Engineer: The target is a DUF2147 domain-containing protein: MMIKKMTLLLLLIGSFQMQSQTVFGKWKTIDDKTGQAKSIVEVYENSGKVYGEVIEIIDPSRRNRKCEKCEGLDKNKPVLGLVIIKGLKKEDDEYNGGKILDPETGNIYKCFIKLAGKDKLEVRGYMGFSLIGRSQTWIRVK

The starting minibinder is: QILKFNYPEEELEEKKVMLAALLAAMAKNLKEKGAPDDSEEMKAYEKMKSEFEDFVEQFEKMKKQ

Here is the predicted structure of the unmutated complex.
Amino acid sequence: MMIKKMTLLLLLIGSFQMQSQTVFGKWKTIDDKTGQAKSIVEVYENSGKVYGEVIEIIDPSRRNRKCEKCEGLDKNKPVLGLVIIKGLKKEDDEYNGGKILDPETGNIYKCFIKLAGKDKLEVRGYMGFSLIGRSQTWIRVK
Amino acid sequence: QILKFNYPEEELEEKKVMLAALLAAMAKNLKEKGAPDDSEEMKAYEKMKSEFEDFVEQFEKMKKQ
């Protein structure tokens, strides 16, 4: 009886895993108007820098849209697969020093991201000074 | 828009004018004090100047939209 109870407890403990609290992973972006997810952005590290790529667009009617107002290498790229966060580096409790691209306007802003709880990501785009900007909260995909 | 910057253009223009004036005053003060190029005061000024230049660049691009 005691051995069976310990075996059950070990199985329950083995099934419970603490998720790593990092900025890396998949994040839902939220439509301000509807409160619903618009897209999924994957945040990842490559060669010491942090990036964010649009890996899913929820609305089927928007999946073939291109970054028509983008400049340079991103001009007319499909929004699906577009790297919209580029070149962040870790500094204390945030990743900063990089840029975020708005695919609808083609505008590029300075950017930082940081965790706002284990399942929420603050993403801030700003113009020169971090106080001249706007933040969004993205929600972790589990 | 992923990031809706809901700043009226007039407000951003006012910020530009104020920040430009502040930077000019800081530069004048540092010159009058003879602040070394590697002083903490000069580093803070150069950082703020760089941030202002980036603000102006982004503001001008936004106005073309």
């Amino acid at each position: 009886m005691m051995i069976k109870k310990m075996t059950l407890l070990l199985l329950l403990i083995g099934s419970f895993q603490m998720q790593s609290q990092t900025v890396f992973g998949k994040w839902k972006t939220i439509d301000d108007k509807t409160g619903q997810a618009k897209s999924i952005v994957e945040v990842y590290e490559n060669s010491g820098k942090v990036y964010g790529e649009v890996i899913e667009i929820i609305d089927p009617s928007r999946r073939n849209r291109k970054c028509e107002k983008c400049e340079g290498l991103d001009k007319n790229k499909p929004v699906l697969g577009l790297v919209i966060i580029k070149g962040l580096k870790k500094e204390d409790d945030e990743y900063n020093g990089g840029k975020i691209l708005d695919p609808e306007t083609g505008n590029i802003y300075k950017c930082f991201i940081k965790l706002a709880g284990k399942d929420k990501l603050e993403v801030r785009g700003y113009m020169g000074f971090s106080l001249i900007g706007r933040s969004q909260t993205w929600i972790r995909v589990k | 828009q992923i990031l809706k910057f809901n700043y009226p253009e007039e407000e951003l223009e006012e910020k530009k004018v104020m920040l430009a004036a502040l930077l000019a005053a800081m530069a004048k003060n540092l010159k009058e004090k003879g602040a070394p190029d590697d002083s903490e005061e000069m580093k803070a000024y150069e950082k703020m100047k760089s941030e202002f230049e980036d603000f102006v660049e982004q503001f001008e691009k936004m106005k073309k939209q």

Analyst: All structures and binding outcomes here are computed, not measured.

Engineer: Does binder mutation Y7F enhance affinity, reduce it or leave it alone?

Analyst: It is predicted to be neutral. In the binder's opening loop, Y7 lies against target I132 and G133 and hydrogen-bonds to the G133 backbone. Phenylalanine gives up that bond but also reaches target M127 and R134, perhaps an even trade. We keep the starting design.

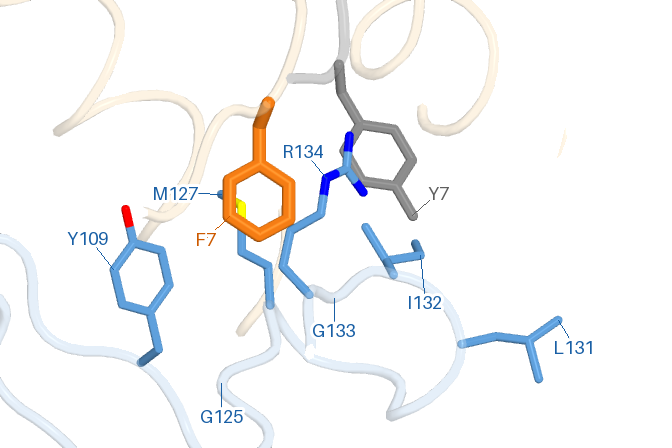
Y7F near target M127, I132, G133 and R134, with the old side chain gray, the new one orange and target residues blue. The close-ups each come from a single predicted structure, whose polar contacts are dashed; some don't hold up in repeat predictions, and the text doesn't count them.

Engineer: Say whether Y7F, L22Y and F52Y together raise binding.

Analyst: They don't; predicted binding is flat. F7 now meets target Y109, M127, G133 and R134. Position 22, in the first helix, makes no lasting contact either way, and position 52, in the second, rests on target F129 with or without a hydroxyl. None is kept.

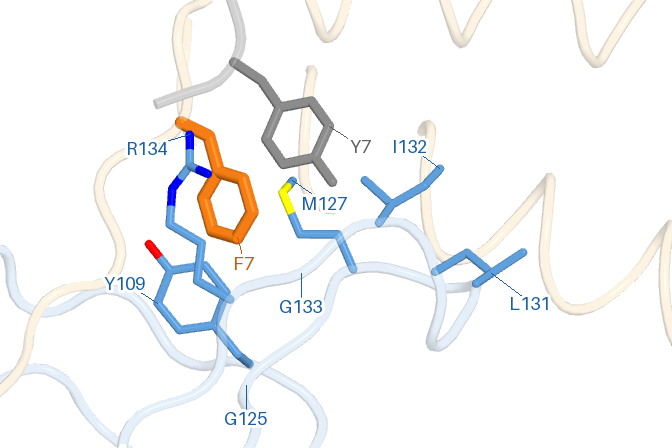
Y7F beside target Y109, M127, G133 and R134.

Engineer: Do K4G, Y7F and K28A make the binder stick better?

Analyst: Yes, predicted binding improves. The backbone hydrogen bond at loop position 4 moves from target R134 to D102, and binder I2 settles against target S39, V54 and V79. F7 again trades tyrosine's hydrogen bond for wider packing, while position 28, in the first helix, stays off the interface. Glycine's flexibility may let the loop reseat, but no single mutation can take the credit. All three carry forward in the best design so far.

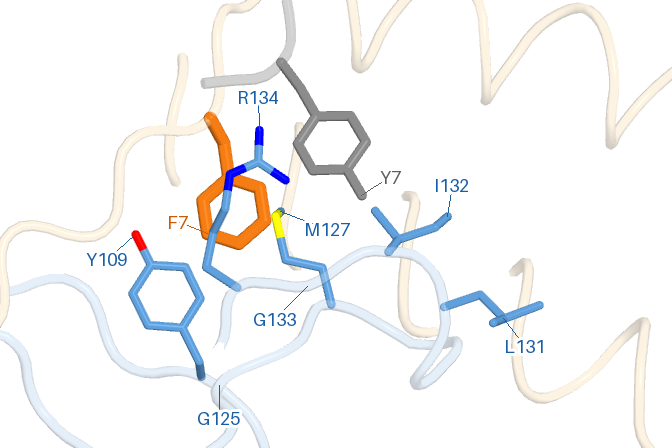
Y7F among target Y109, M127, G133 and R134.

Engineer: How does binding shift, if at all, with I2L?

Analyst: It shifts downward in the prediction. Leucine at this loop position keeps target S39 and gains P103 but leaves V54 and V79, and binder F5 loses a backbone hydrogen bond to target D102. Isoleucine branches closer to the backbone, which may suit that valine patch better. I2 stays.

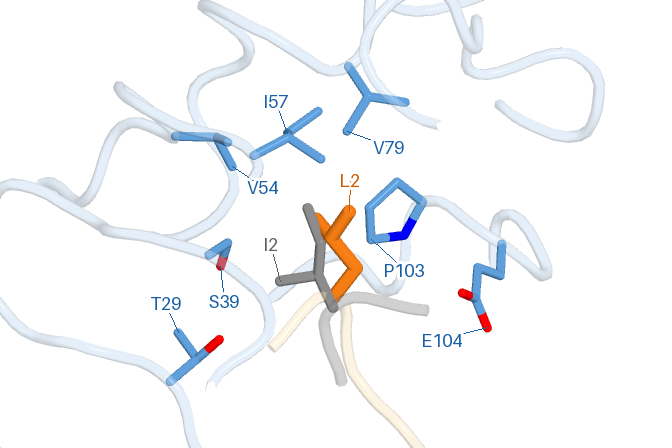
I2L near target S39, V54, V79 and P103.

Engineer: How would you categorise Q58L?

Analyst: As affinity-enhancing, by prediction. In the second helix, glutamine touches only target M127, whereas leucine also packs against N107 and Y109. Binder Q65 gains a hydrogen bond to the target's T105 backbone too. A nonpolar side chain of this size probably fits the methionine and aromatic ring better than an amide does. L58 joins the best design so far.

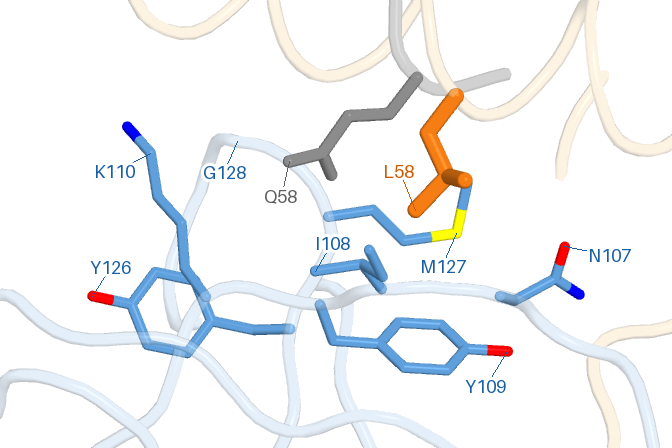
Q58L beside target N107, Y109 and M127.

Engineer: Does K61E raise binding?

Analyst: It doesn't; it lowers predicted binding. K61, in the second helix, forms a salt bridge with target E71. Glutamate puts a negative charge beside that acid, likely turning attraction into repulsion. We keep lysine.

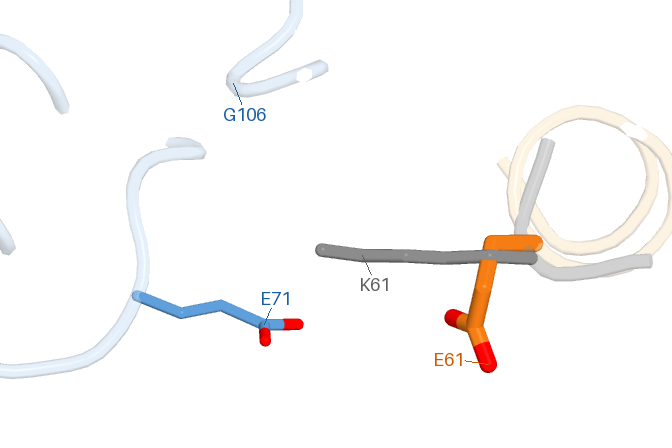
K61E near target E71 and G106.

Engineer: Does L12M give a tighter hold?

Analyst: No, modelled binding stays roughly where it was. This first-helix residue switches from target M127 to I132, and binder L58 loses touch with target N107. One hydrophobic contact seems about as useful as the other, so L12 stays.

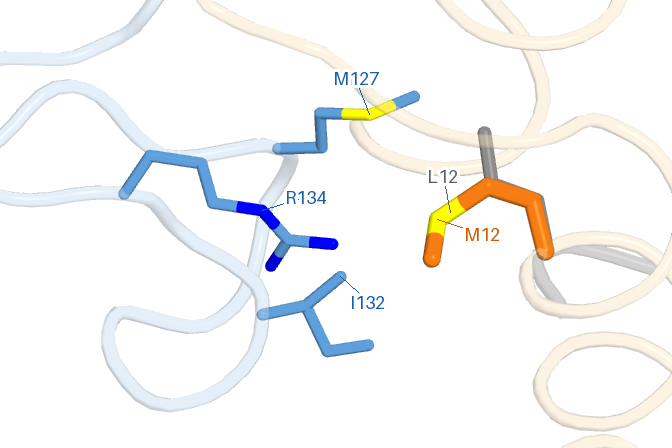
L12M near target M127, I132 and R134.

Engineer: Which way does binding move with G4K, E51D and L58M?

Analyst: Sharply downward, the prediction says. G4 only grazes target D102; K4 makes a backbone hydrogen bond to target R134, while binder N6 loses its own bond there and L3 loses one to target Q136. In the second helix, D51 adds a salt bridge to target K110, and M58 keeps leucine's partners. The rearranged loop is a plausible cause, but this mutant cannot separate the mutations. All are dropped.

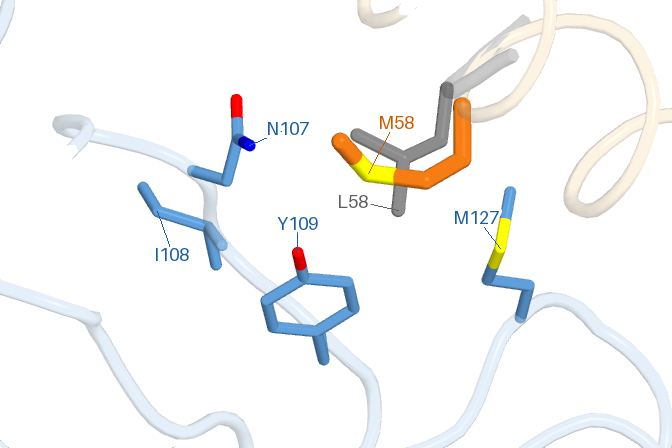
L58M beside target N107, Y109 and M127.

Engineer: Classify the mutant with E11D, L19N and F55Y.

Analyst: Strongly affinity-reducing in the prediction, with no reliable bound arrangement to inspect. Beforehand, the first helix's E11 pairs with target R134 and its L19 touches F129, while the second helix's F55 covers target M127, F129 and I132. A shorter acid might miss the arginine, and added polar groups might sit badly on that hydrophobic patch, but the cause is unresolved. We keep none.

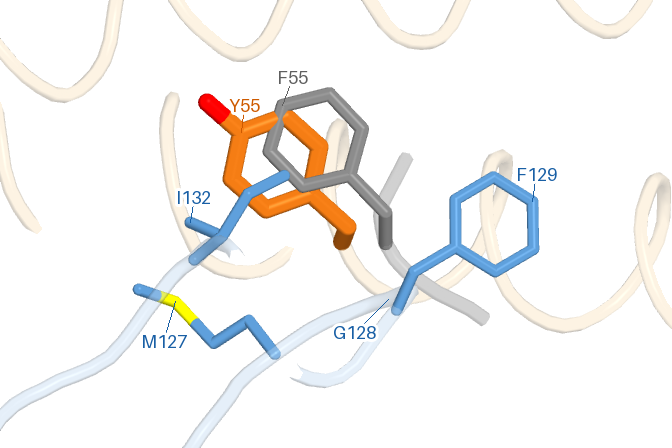
F55Y with target M127, G128, F129 and I132.

Engineer: Say whether L3I strengthens binding.

Analyst: It doesn't; computed binding is level. Both loop residues pack against target I100 and D102 and make a backbone hydrogen bond to Q136. Isoleucine also reaches target I84 and W138, without evident benefit. L3 remains.

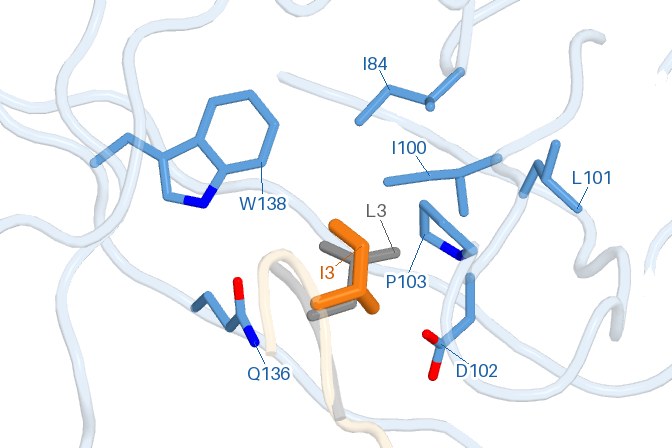
L3I among target I84, I100, D102, Q136 and W138.

Engineer: Does M62Y help the binder stick?

Analyst: No, it makes predicted binding much worse. Late in the second helix, both side chains touch target M127, and binder L3 even gains contacts, so the contacts don't explain the drop. A rigid, hydroxyl-bearing ring may fit less well than flexible methionine. We keep M62.

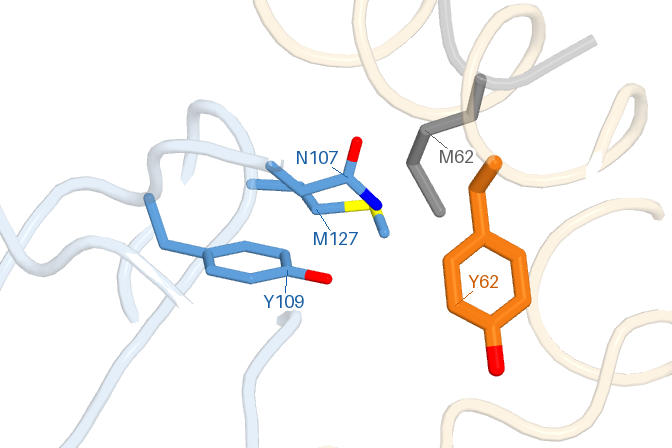
M62Y near target N107, Y109 and M127.

Engineer: What shift, if any, comes with E51D alone?

Analyst: Essentially none is predicted. Aspartate keeps glutamate's contacts with target G128 and F129 and adds the salt bridge to K110, whose benefit may be offset by the cost of shedding water. This suggests the earlier drop involved G4K, L58M or the combination. E51 stays.

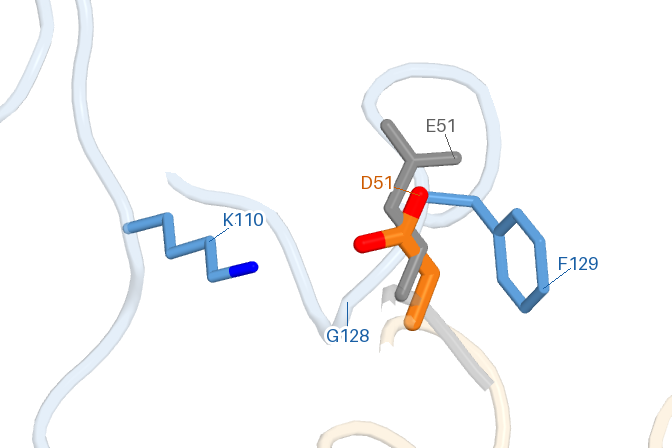
E51D beside target K110, G128 and F129.

Engineer: Which category fits F5M, K15Y and L19Y together?

Analyst: Affinity-reducing, by a large predicted margin. In the loop, M5 keeps target Y109, G125 and R134 but exchanges Q136 for G133. In the first helix, Y15 still touches target I132, and Y19 adds I132 to F129. Binder Q65 loses its bond to target T105. Removing the ring at 5 or crowding the helix with tyrosines could be responsible; neither is isolated. All are discarded.

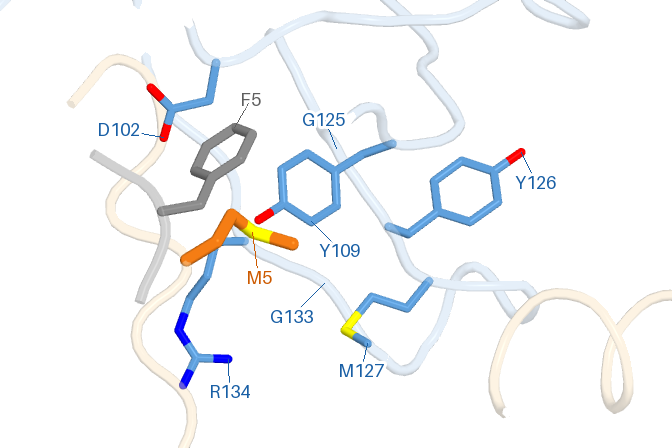
F5M among target Y109, G125, G133 and R134.

Engineer: Does D54N increase binding?

Analyst: It doesn't; predicted binding falls. Binder D54, in the second helix, forms a salt bridge with target K110. Uncharged asparagine instead hydrogen-bonds to the target's G128 backbone, and binder F55 slips off target F129. The new bond apparently cannot make up for those losses, so D54 stays.

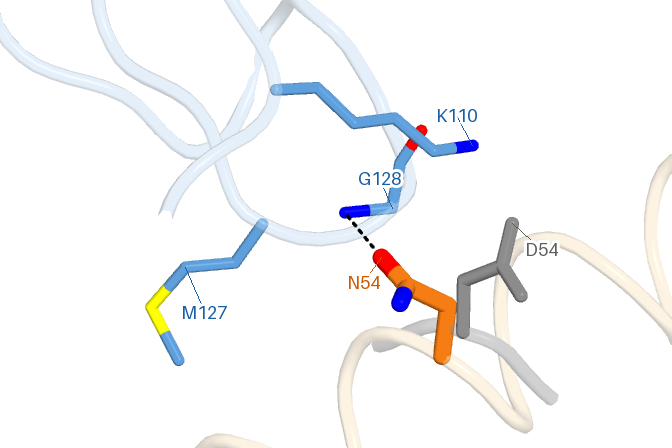
D54N near target K110, M127 and G128.

Engineer: Does K15R make the binder hold on better?

Analyst: No, expected binding is about the same. Both long, positive side chains lean from the first helix onto target I132, probably through their carbon stems, so the tip may matter little. We keep K15.

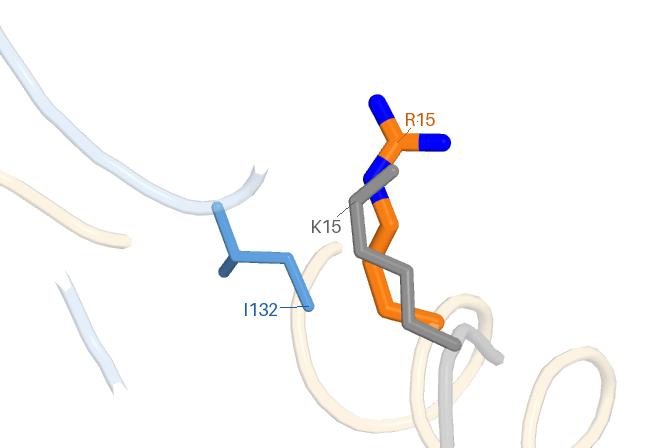
K15R beside target I132.

Engineer: How does binding respond to L58F?

Analyst: It shifts far downward in the prediction. Phenylalanine keeps target N107, Y109 and M127 and adds I108, so lost contacts are not the explanation. The ring may be too bulky for a site where leucine outperforms glutamine. L58 stays.

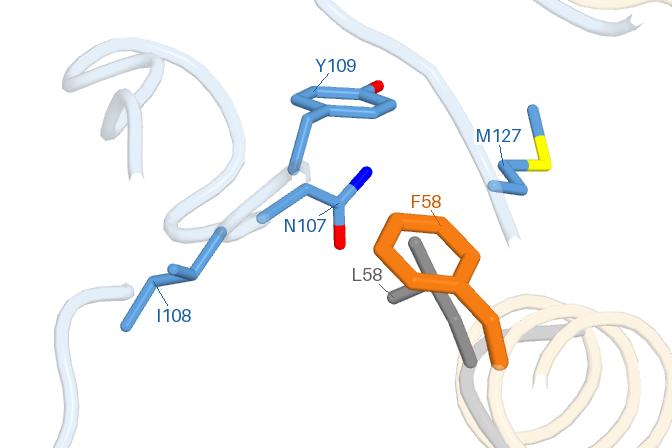
L58F among target N107, I108, Y109 and M127.

Engineer: Which design is best overall?

Analyst: The one with K4G, Y7F, K28A and Q58L, predicted to bind far better than the start, with a confidently modelled interface: QILGFNFPEEELEEKKVMLAALLAAMAANLKEKGAPDDSEEMKAYEKMKSEFEDFVELFEKMKKQ

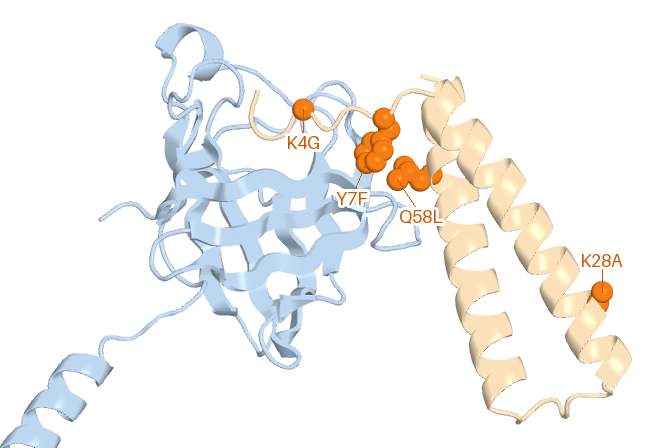
The final complex, with the target pale blue, the binder pale orange and side chains that differ from the start as orange spheres.

Engineer: What does this target want from a binder?

Analyst: The predictions favor well-fitted nonpolar side chains around target Y109, M127, F129 and I132. Leucine at binder position 58 is the clearest gain, and methionine beats tyrosine at 62. Binder L12, L19, M48, F52 and F55 cover the rest of that patch, though their individual contributions are unresolved.

In the opening loop, they favor isoleucine at 2 and accept leucine or isoleucine at 3. F5 and F7 lie against target Y109 and R134, while the backbones of L3 and N6 bond to target Q136 and R134. Glycine at 4 is supported only in combination.

They also favor complementary charges: binder D54 with target K110, and binder K61 with target E71. Binder E11 pairs with target R134, but is never changed alone. They disfavor neutralising 54, reversing the charge at 61, and the aromatic rings tried at 58 and 62. Extra contacts alone do not ensure better predicted binding.